# Mutating a minibinder against an acyltransferase

The target was 1-acyl-sn-glycerol-3-phosphate acyltransferase from Chloroflexota.

Target sequence: MTLSQKILLTICKPLLNILFFWKAEGRENIPLTGPFILVANHVHLLDPFFLLFSFPRWIHFMAKEELFRSPFLRPWLRWGGALSIRRRGKIKEKQELLKRTRNTLEQGLILGMFPEGSRSQDGKLKKGKPGSAVIASKANVPILPVGIVGTDKIKGISWLWKRPSIVINIGKPFRLPSTNNNMSKSQRELLTTQLMREIAALLPPEYQGVYKEHEH

Starting minibinder: PTEFEEFLEAARKQERDSDDPEVRESYRIAADRAERFREAVGPENDELALEFASILNFLILLIHQ

Folding the sequences together gives this model.
Amino acid sequence: MTLSQKILLTICKPLLNILFFWKAEGRENIPLTGPFILVANHVHLLDPFFLLFSFPRWIHFMAKEELFRSPFLRPWLRWGGALSIRRRGKIKEKQELLKRTRNTLEQGLILGMFPEGSRSQDGKLKKGKPGSAVIASKANVPILPVGIVGTDKIKGISWLWKRPSIVINIGKPFRLPSTNNNMSKSQRELLTTQLMREIAALLPPEYQGVYKEHEH
Amino acid sequence: PTEFEEFLEAARKQERDSDDPEVRESYRIAADRAERFREAVGPENDELALEFASILNFLILLIHQ
């Protein structure tokens, strides 16, 4: 970890502990070494911070290019070693993104993704974007699913004295089928659904959204 | 302009333009404190000044979210 990352953890983590009742479940599932991809639902700007403070290893998140234009967000994104992405980029830009994600993983680092592509407005899991599944499948590394519960309660002024309860549910690592070949649209959608259902399984039914399913 | 100067200008814009008087006051205090800190640590330590300013903005987000 860099000096900036250590300062961020030393100062920001106690602030979160004062303002929130939060905990992480399933920390034993976190690979202690080697690269992996973390996938999580995304509801609140604070979600990356709860994830970083739940993990013994630094997570390098993917973030939309436009977020790097904010003077308020850019320092956090830069210090966090976030990877800039353009969702509607040309083939050349997509190939460069795949190269950058591969380089991150080859260094033994953790790549963090929010497959929904944006924050959920109602707290319910949205349809995943196929780019996340493509990156995860081509990377041929373990995928760690994480469910973030309770950050939808961080609204308005009332939370300052109520201390919302936040739970970070860390699931067991899994793998997607890996291929070097180009994937069809239906293959990308199938892999996306598989990935998103692993996240949904870590959420209470009311947060599972479009991936809510009935078993048995 | 430096990344600190871009941050400071954005904070001063919130001080001037935010709809909430408490948010305006918070950004005024944060911008004043960040500027004083930068003066104290000197221009060779702009990254440290930016870290300080960004922590103040984190507090503002927590208070006013």
């Amino acid at each position: 970890m860099t000096l900036s990352q250590k300062i961020l953890l030393t100062i920001c983590k106690p602030l979160l502990n004062i303002l929130f009742f939060w905990k992480a479940e399933g920390r034993e599932n976190i690979p202690l070494t080697g690269p992996f991809i973390l996938v999580a639902n995304h509801v609140h700007l604070l979600d990356p911070f709860f994830l970083l403070f739940s993990f013994p290893r630094w997570i390098h998140f993917m973030a939309k290019e436009e977020l790097f234009r904010s003077p308020f967000l850019r320092p956090w994104l830069r210090w966090g070693g976030a990877l800039s992405i353009r969702r509607r980029g040309k083939i050349k830009e997509k190939q460069e993104l795949l190269k950058r994600t591969r380089n991150t993983l080859e260094q033994g680092l953790i790549l963090g993704m929010f497959p929904e592509g944006s924050r959920s407005q109602d707290g319910k899991l949205k349809k995943g974007k196929p780019g996340s599944a493509v990156i995860a499948s081509k990377a041929n590394v373990p995928i760690l699913p994480v469910g973030i519960v309770g950050t939808d309660k961080i609204k308005g002024i009332s939370w300052l004295w109520k201390r919302p309860s936040i739970v970070i549910n860390i699931g067991k690592p899994f793998r997607l089928p890996s291929t070097n070949n180009n994937m069809s649209k239906s293959q990308r959608e199938l892999l996306t659904t598989q990935l998103m259902r692993e996240i949904a399984a870590l959420l209470p039914p009311e947060y599972q959204g479009v991936y809510k399913e009935h078993e048995h | 302009p430096t990344e600190f100067e871009e941050f400071l200008e954005a904070a001063r814009k919130q001080e001037r333009d935010s709809d909430d008087p408490e948010v305006r006051e918070s950004y005024r205090i944060a911008a004043d404190r960040a500027e004083r800190f930068r003066e104290a640590v000197g221009p060779e330590n702009d990254e440290l000044a930016l870290e300080f300013a960004s922590i103040l903005n984190f507090l503002i987000l927590l208070i006013h979210q």

All structures and binding changes described here were computed predictions, not lab measurements.

## Round 1: F7L

The first mutation put leucine in place of Phe7, which sat in the binder's first helix against the target's Phe72. The interaction was predicted to suffer, so the starting design remained the reference, the best design so far. The variant could not be placed reliably on the target. Leucine may have matched Phe72 less well than a flat aromatic ring did.

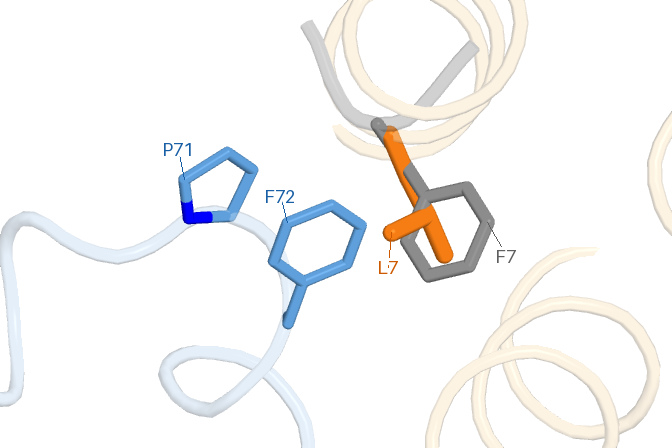
F7L, with the old side chain in gray, the new one in orange, and target residues Pro71 and Phe72 in blue. Only one of the repeated predictions is pictured each time, with dashes for its possible hydrogen bonds; the text goes by what most predictions agree on, which may be fewer bonds.

## Round 2: A10G

Ala10, in the binder's first helix, nestled against the target's Pro71 and Phe72. A10G was evaluated for its effect on binding, and the prediction was unfavorable. No dependable binding arrangement emerged. Glycine removes the contacting methyl group and tends to loosen helices, and either could have mattered.

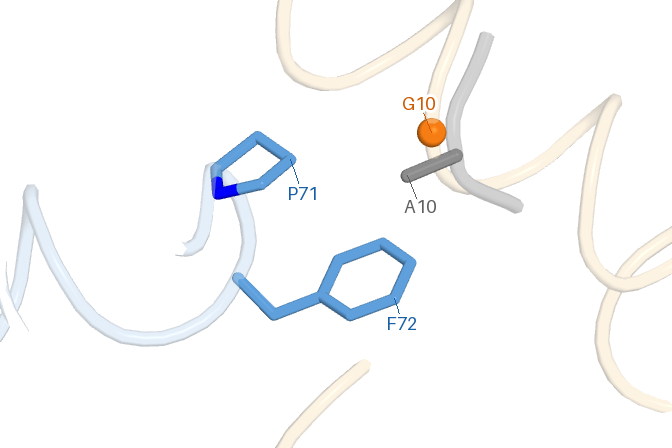
A10G beside the target's Pro71 and Phe72.

## Round 3: A10I

The same alanine, facing the target's Pro71 and Phe72, next became isoleucine. This variant was predicted to bind worse than the reference. Its placement was uncertain, but together with the glycine result, this suggested a snug site suited to a small, helix-friendly residue.

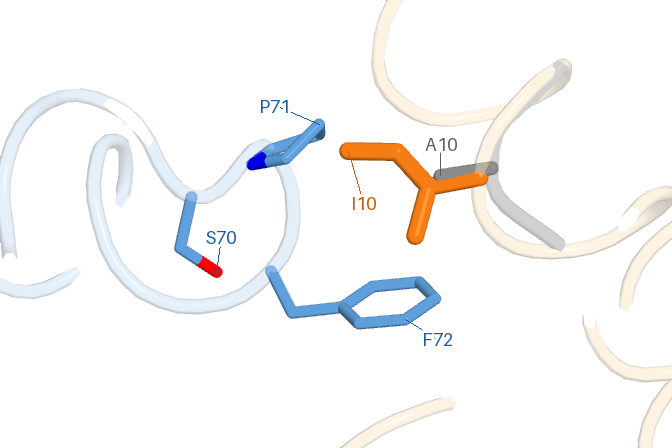
A10I laid onto the reference's pose, near target residues Ser70, Pro71 and Phe72.

## Round 4: L50I

L50I reshaped Leu50, which lay against the target's Pro75 and Trp79 from the binder's third helix. The modelled interaction suffered, and the complex was left poorly defined. Isoleucine is similarly hydrophobic but branches closer to the backbone, so shape probably counted here.

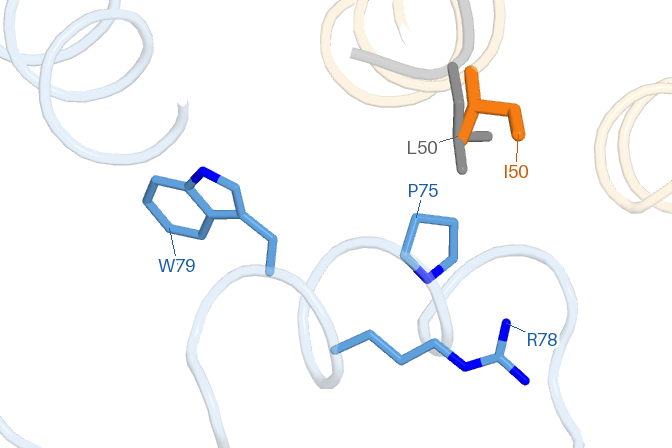
L50I with the target's Pro75, Arg78 and Trp79.

## Round 5: A30V

Ala30, in the binder's second helix, had no consistent contact with the target. When A30V was evaluated, the computed verdict was favorable, and the variant became the reference.

Val30 made no lasting contact either, and the binder's Gln65 lost its backbone hydrogen bonds with the target's Gly156 and Trp159. The contacts did not explain the gain, though valine may have improved the binder's internal packing.

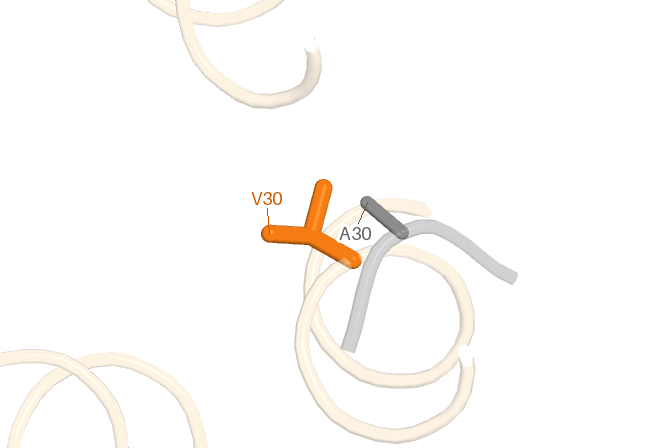
A30V, with no target residue close enough to draw.

## Round 6: S18G

S18G removed the side chain of Ser18, a binder loop residue with no regular partner on the target. The variant was predicted to bind about as well as the reference and was not kept. Gly18 also stayed out of the interface, which probably explained the indifference.

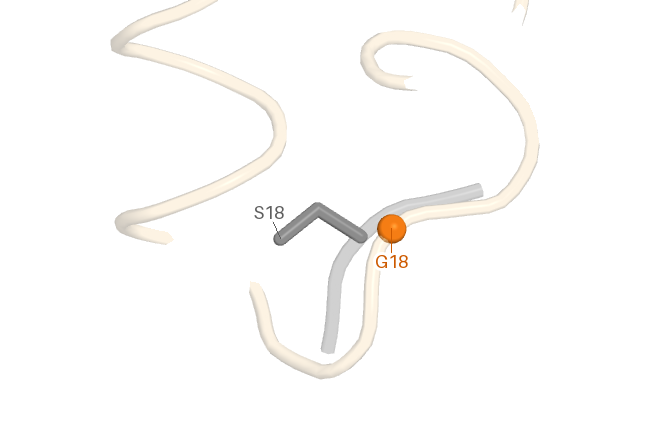
S18G, with no target residue within drawing range.

## Round 7: E6V

Valine replaced Glu6, which formed a salt bridge from the binder's first helix to the target's Arg74. The predicted interaction was essentially unaffected, and the reference stood. Val6 gave up the bridge and only grazed the target's Pro71. That charge pair seemed dispensable, perhaps because the binder's Glu3 also paired with Arg74.

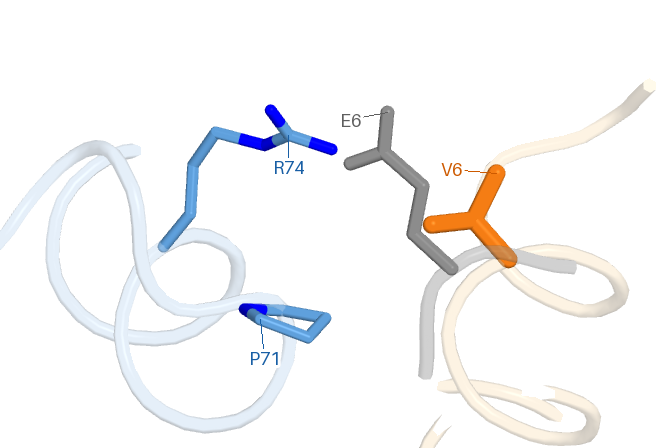
E6V near the target's Pro71 and Arg74.

## Round 8: F7I

The binder's Phe7, still resting on the target's Phe72, was changed to isoleucine. The predicted effect on binding was neutral, so phenylalanine stayed.

Ile7 met both Pro71 and Phe72 of the target, while the binder's Ala11 lost touch with Phe72. Elsewhere, binder Ser54 gained a backbone hydrogen bond to target Trp76, and binder Phe58 reached target Leu45. A ring was apparently not essential at position 7. The contrast with leucine could have reflected either side-chain shape or the arrival of A30V in between.

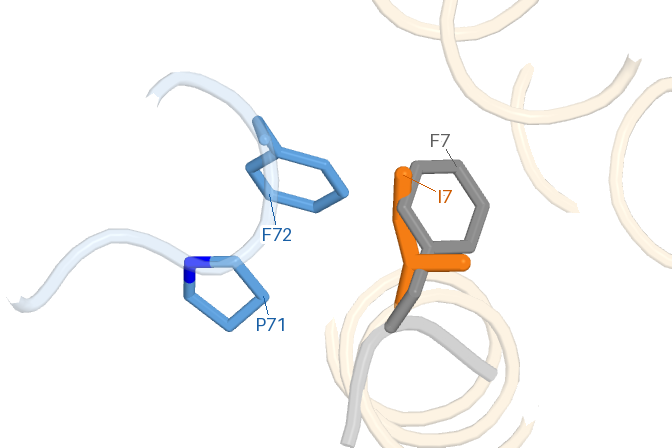
F7I alongside the target's Pro71 and Phe72.

## Round 9: E3Y

Glu3, early in the binder's first helix, formed salt bridges with the target's Arg74 and Arg78. The E3Y variant was expected to bind worse. Tyr3 lay against both arginines, but an uncharged ring was probably a poor substitute for a carboxylate beside this positive patch.

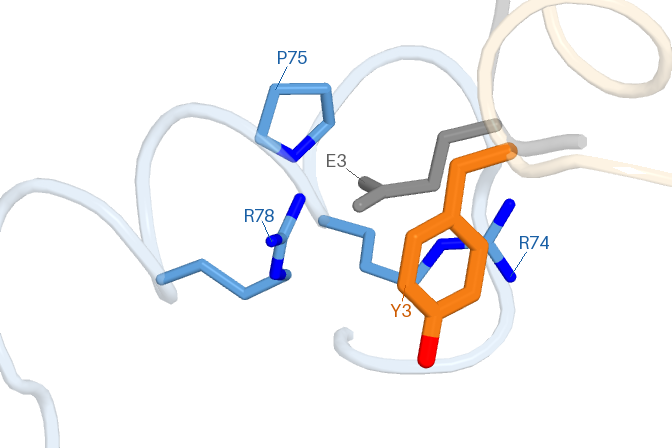
E3Y with target residues Arg74, Pro75 and Arg78.

## Round 10: L62F

L62F enlarged Leu62, which touched the target's Leu46 and Trp159 near the end of the binder's third helix. The computed interaction suffered.

Phe62 kept those partners and added the target's Leu19 and Phe20, while binder Ile63 picked up target Leu160. These contacts offered no clear reason for the decline, and showed that touching more of the target need not improve a design.

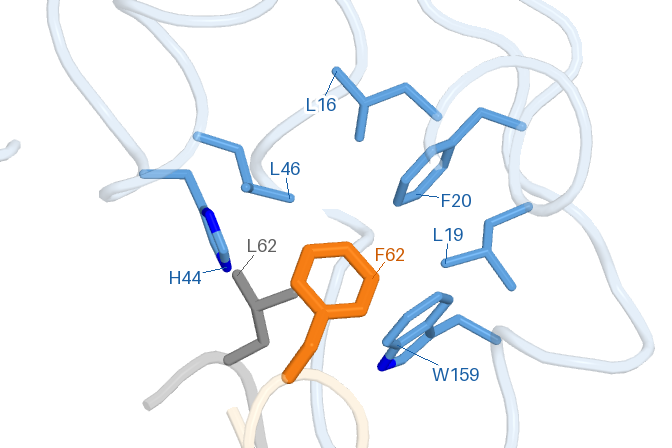
L62F among the target's Leu19, Phe20, Leu46 and Trp159.

## Round 11: S54W

Ser54, midway along the binder's third helix, was tucked against the target's Trp76 and Trp79. S54W was evaluated, and the prediction was strongly unfavorable. The variant found no convincing position on the target. Most likely, a bulky indole could not fit where serine had sat so close to the target's own tryptophans.

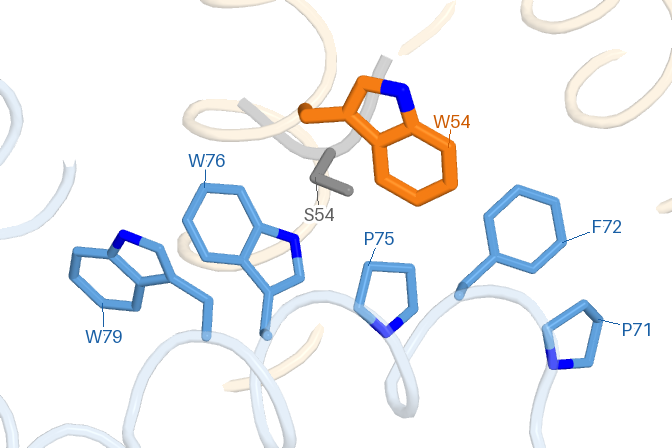
S54W near the target's Phe72, Pro75, Trp76 and Trp79.

## Round 12: A10F

A10F put an aromatic ring where the binder's Ala10 met the target's Pro71 and Phe72. The variant was predicted to bind far worse, with no trustworthy model of the complex. Glycine, isoleucine and phenylalanine had now all fallen short, supporting the idea that this spot had room for a methyl group and little more.

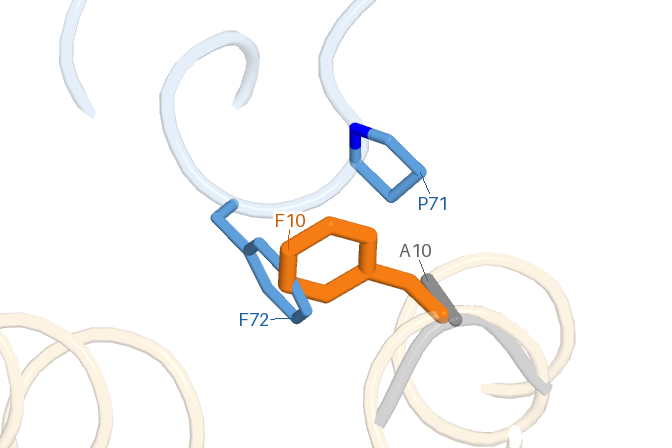
A10F laid onto the reference's pose, beside the target's Pro71 and Phe72.

## Round 13: L61E

Glutamate replaced Leu61, a residue of the binder's third helix that only brushed the target's Leu45 and Leu73. The interaction was predicted to benefit, making A30V+L61E the reference.

Glu61 made just a glancing contact with Leu45 and no salt bridge, so the contacts left the gain unexplained. One possibility is that this position on the rim was exposed enough to suit a charged side chain.

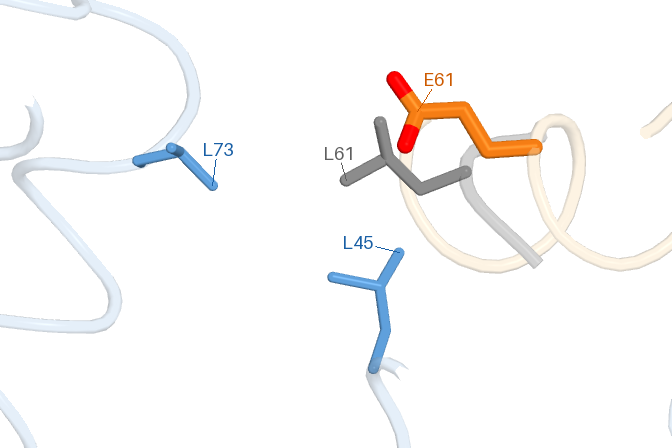
L61E with the target's Leu45 and Leu73.

## Round 14: E3P

The binder's Glu3, still paired with the target's Arg74 and Arg78, became proline. The computed effect on binding was strongly unfavorable.

Pro3 scarcely reached Arg78, the binder shifted on the target, and its Glu47 also lost a salt bridge to Arg78. As with tyrosine, removing the charge probably hurt, and proline's constrained backbone may have added to the cost.

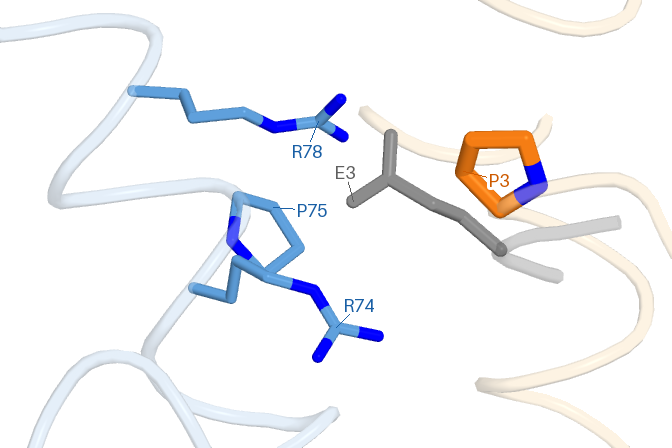
E3P beside the target's Arg74, Pro75 and Arg78.

## Round 15: E51M

Glu51, in the binder's third helix, hydrogen-bonded to the target's Ser4 and leaned on its Trp79. The E51M variant was predicted to bind far better, and the reference became A30V+E51M+L61E.

Met51 gave up the hydrogen bond but settled against the target's Ser4, Ile7, Leu8 and Trp79. The binder's Glu47 also gained packing against Trp79. A flexible, nonpolar side chain probably suited this largely greasy patch better than a carboxylate, which is costly to pull out of water.

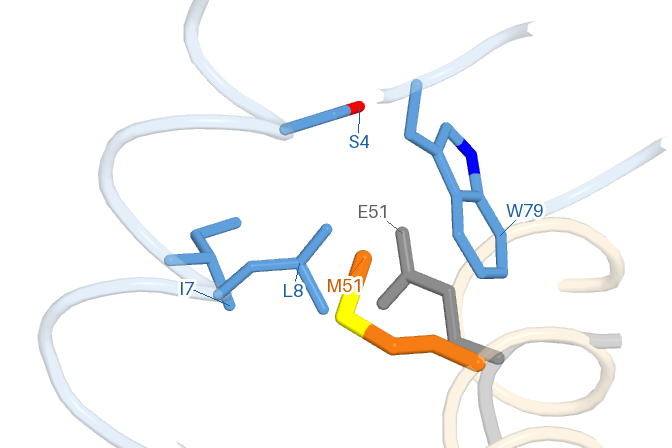
E51M among the target's Ser4, Ile7, Leu8 and Trp79.

## Round 16: L50A

L50A trimmed the binder's Leu50, which covered the target's Pro75 and Trp79, to a methyl group. The modelled interaction suffered badly, and the binder's placement became unreliable. Alanine was presumably too short to fill the space. Taken with L50I, this suggested that both leucine's reach and its shape mattered.

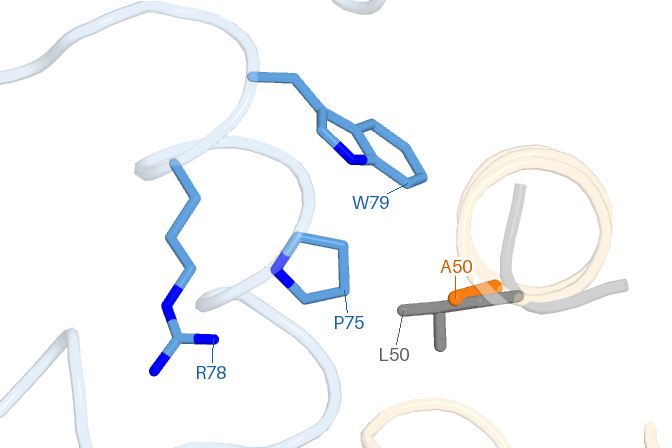
L50A near the target's Pro75, Arg78 and Trp79.

## Round 17: L62Y

Tyrosine replaced the binder's Leu62, which sat against the target's Leu46 and Trp159. The prediction for binding was strongly unfavorable, and leucine stayed.

Tyr62 held on to Trp159 alone, and the binder's Phe58 lost its packing with the target's Leu45, Phe49 and Trp76. Both aromatic replacements at position 62 had fared poorly, suggesting an awkward fit for a ring. Tyrosine's hydroxyl may have made matters worse in such nonpolar surroundings.

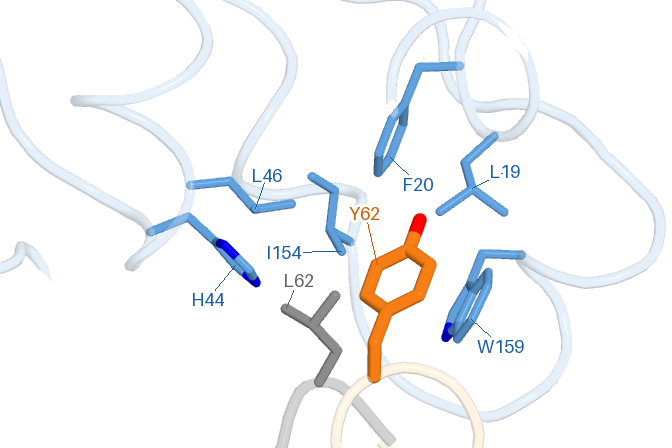
L62Y with target residues including His44, Leu46 and Trp159.

## The final design

The best design was A30V+E51M+L61E. It was predicted to bind far better than the starting minibinder, and its interface was modelled with confidence.

Final sequence: PTEFEEFLEAARKQERDSDDPEVRESYRIVADRAERFREAVGPENDELALMFASILNFLIELIHQ

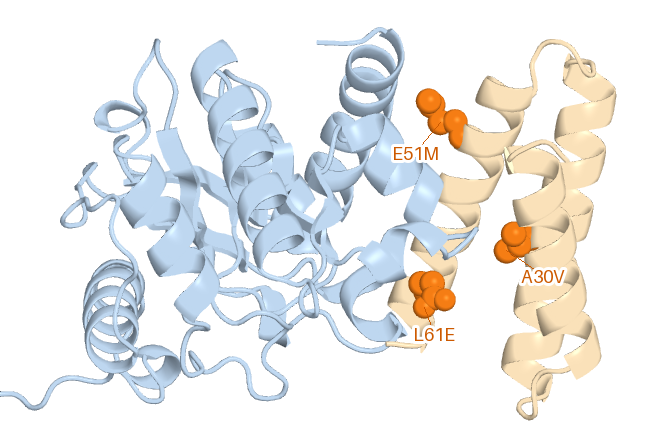
The final complex, with the target in pale blue, the binder in pale orange and the side chains changed by A30V+E51M+L61E as orange spheres.

## What this target wants from a binder

The predictions favored a third helix fitted closely to the target's hydrophobic surface. Around the target's Trp79, that meant leucine at binder position 50, a small residue such as serine at 54, and methionine at 51, which brought the largest gain. Farther along, binder Phe58 lay against target Leu45, Leu46, Phe49 and Trp76, although it was never mutated. Binder Leu62 supplied an aliphatic partner for target Leu46 and Trp159.

On the binder's first helix, the predictions favored alanine at 10 and phenylalanine or isoleucine at 7, facing the target's Pro71 and Phe72 loop. They also favored a negative charge at 3, opposite the target's Arg74 and Arg78. The binder's Glu47 paired with Arg78 as well, while its Glu6 appeared replaceable. Val30 and Glu61 helped the binder despite little or no direct contact.

The changes to avoid in the binder, by these predictions, were bulky residues at 10 or 54, glycine at 10, leucine at 7, aromatic rings at 62, a shorter or differently branched side chain at 50, and loss of the acid at 3.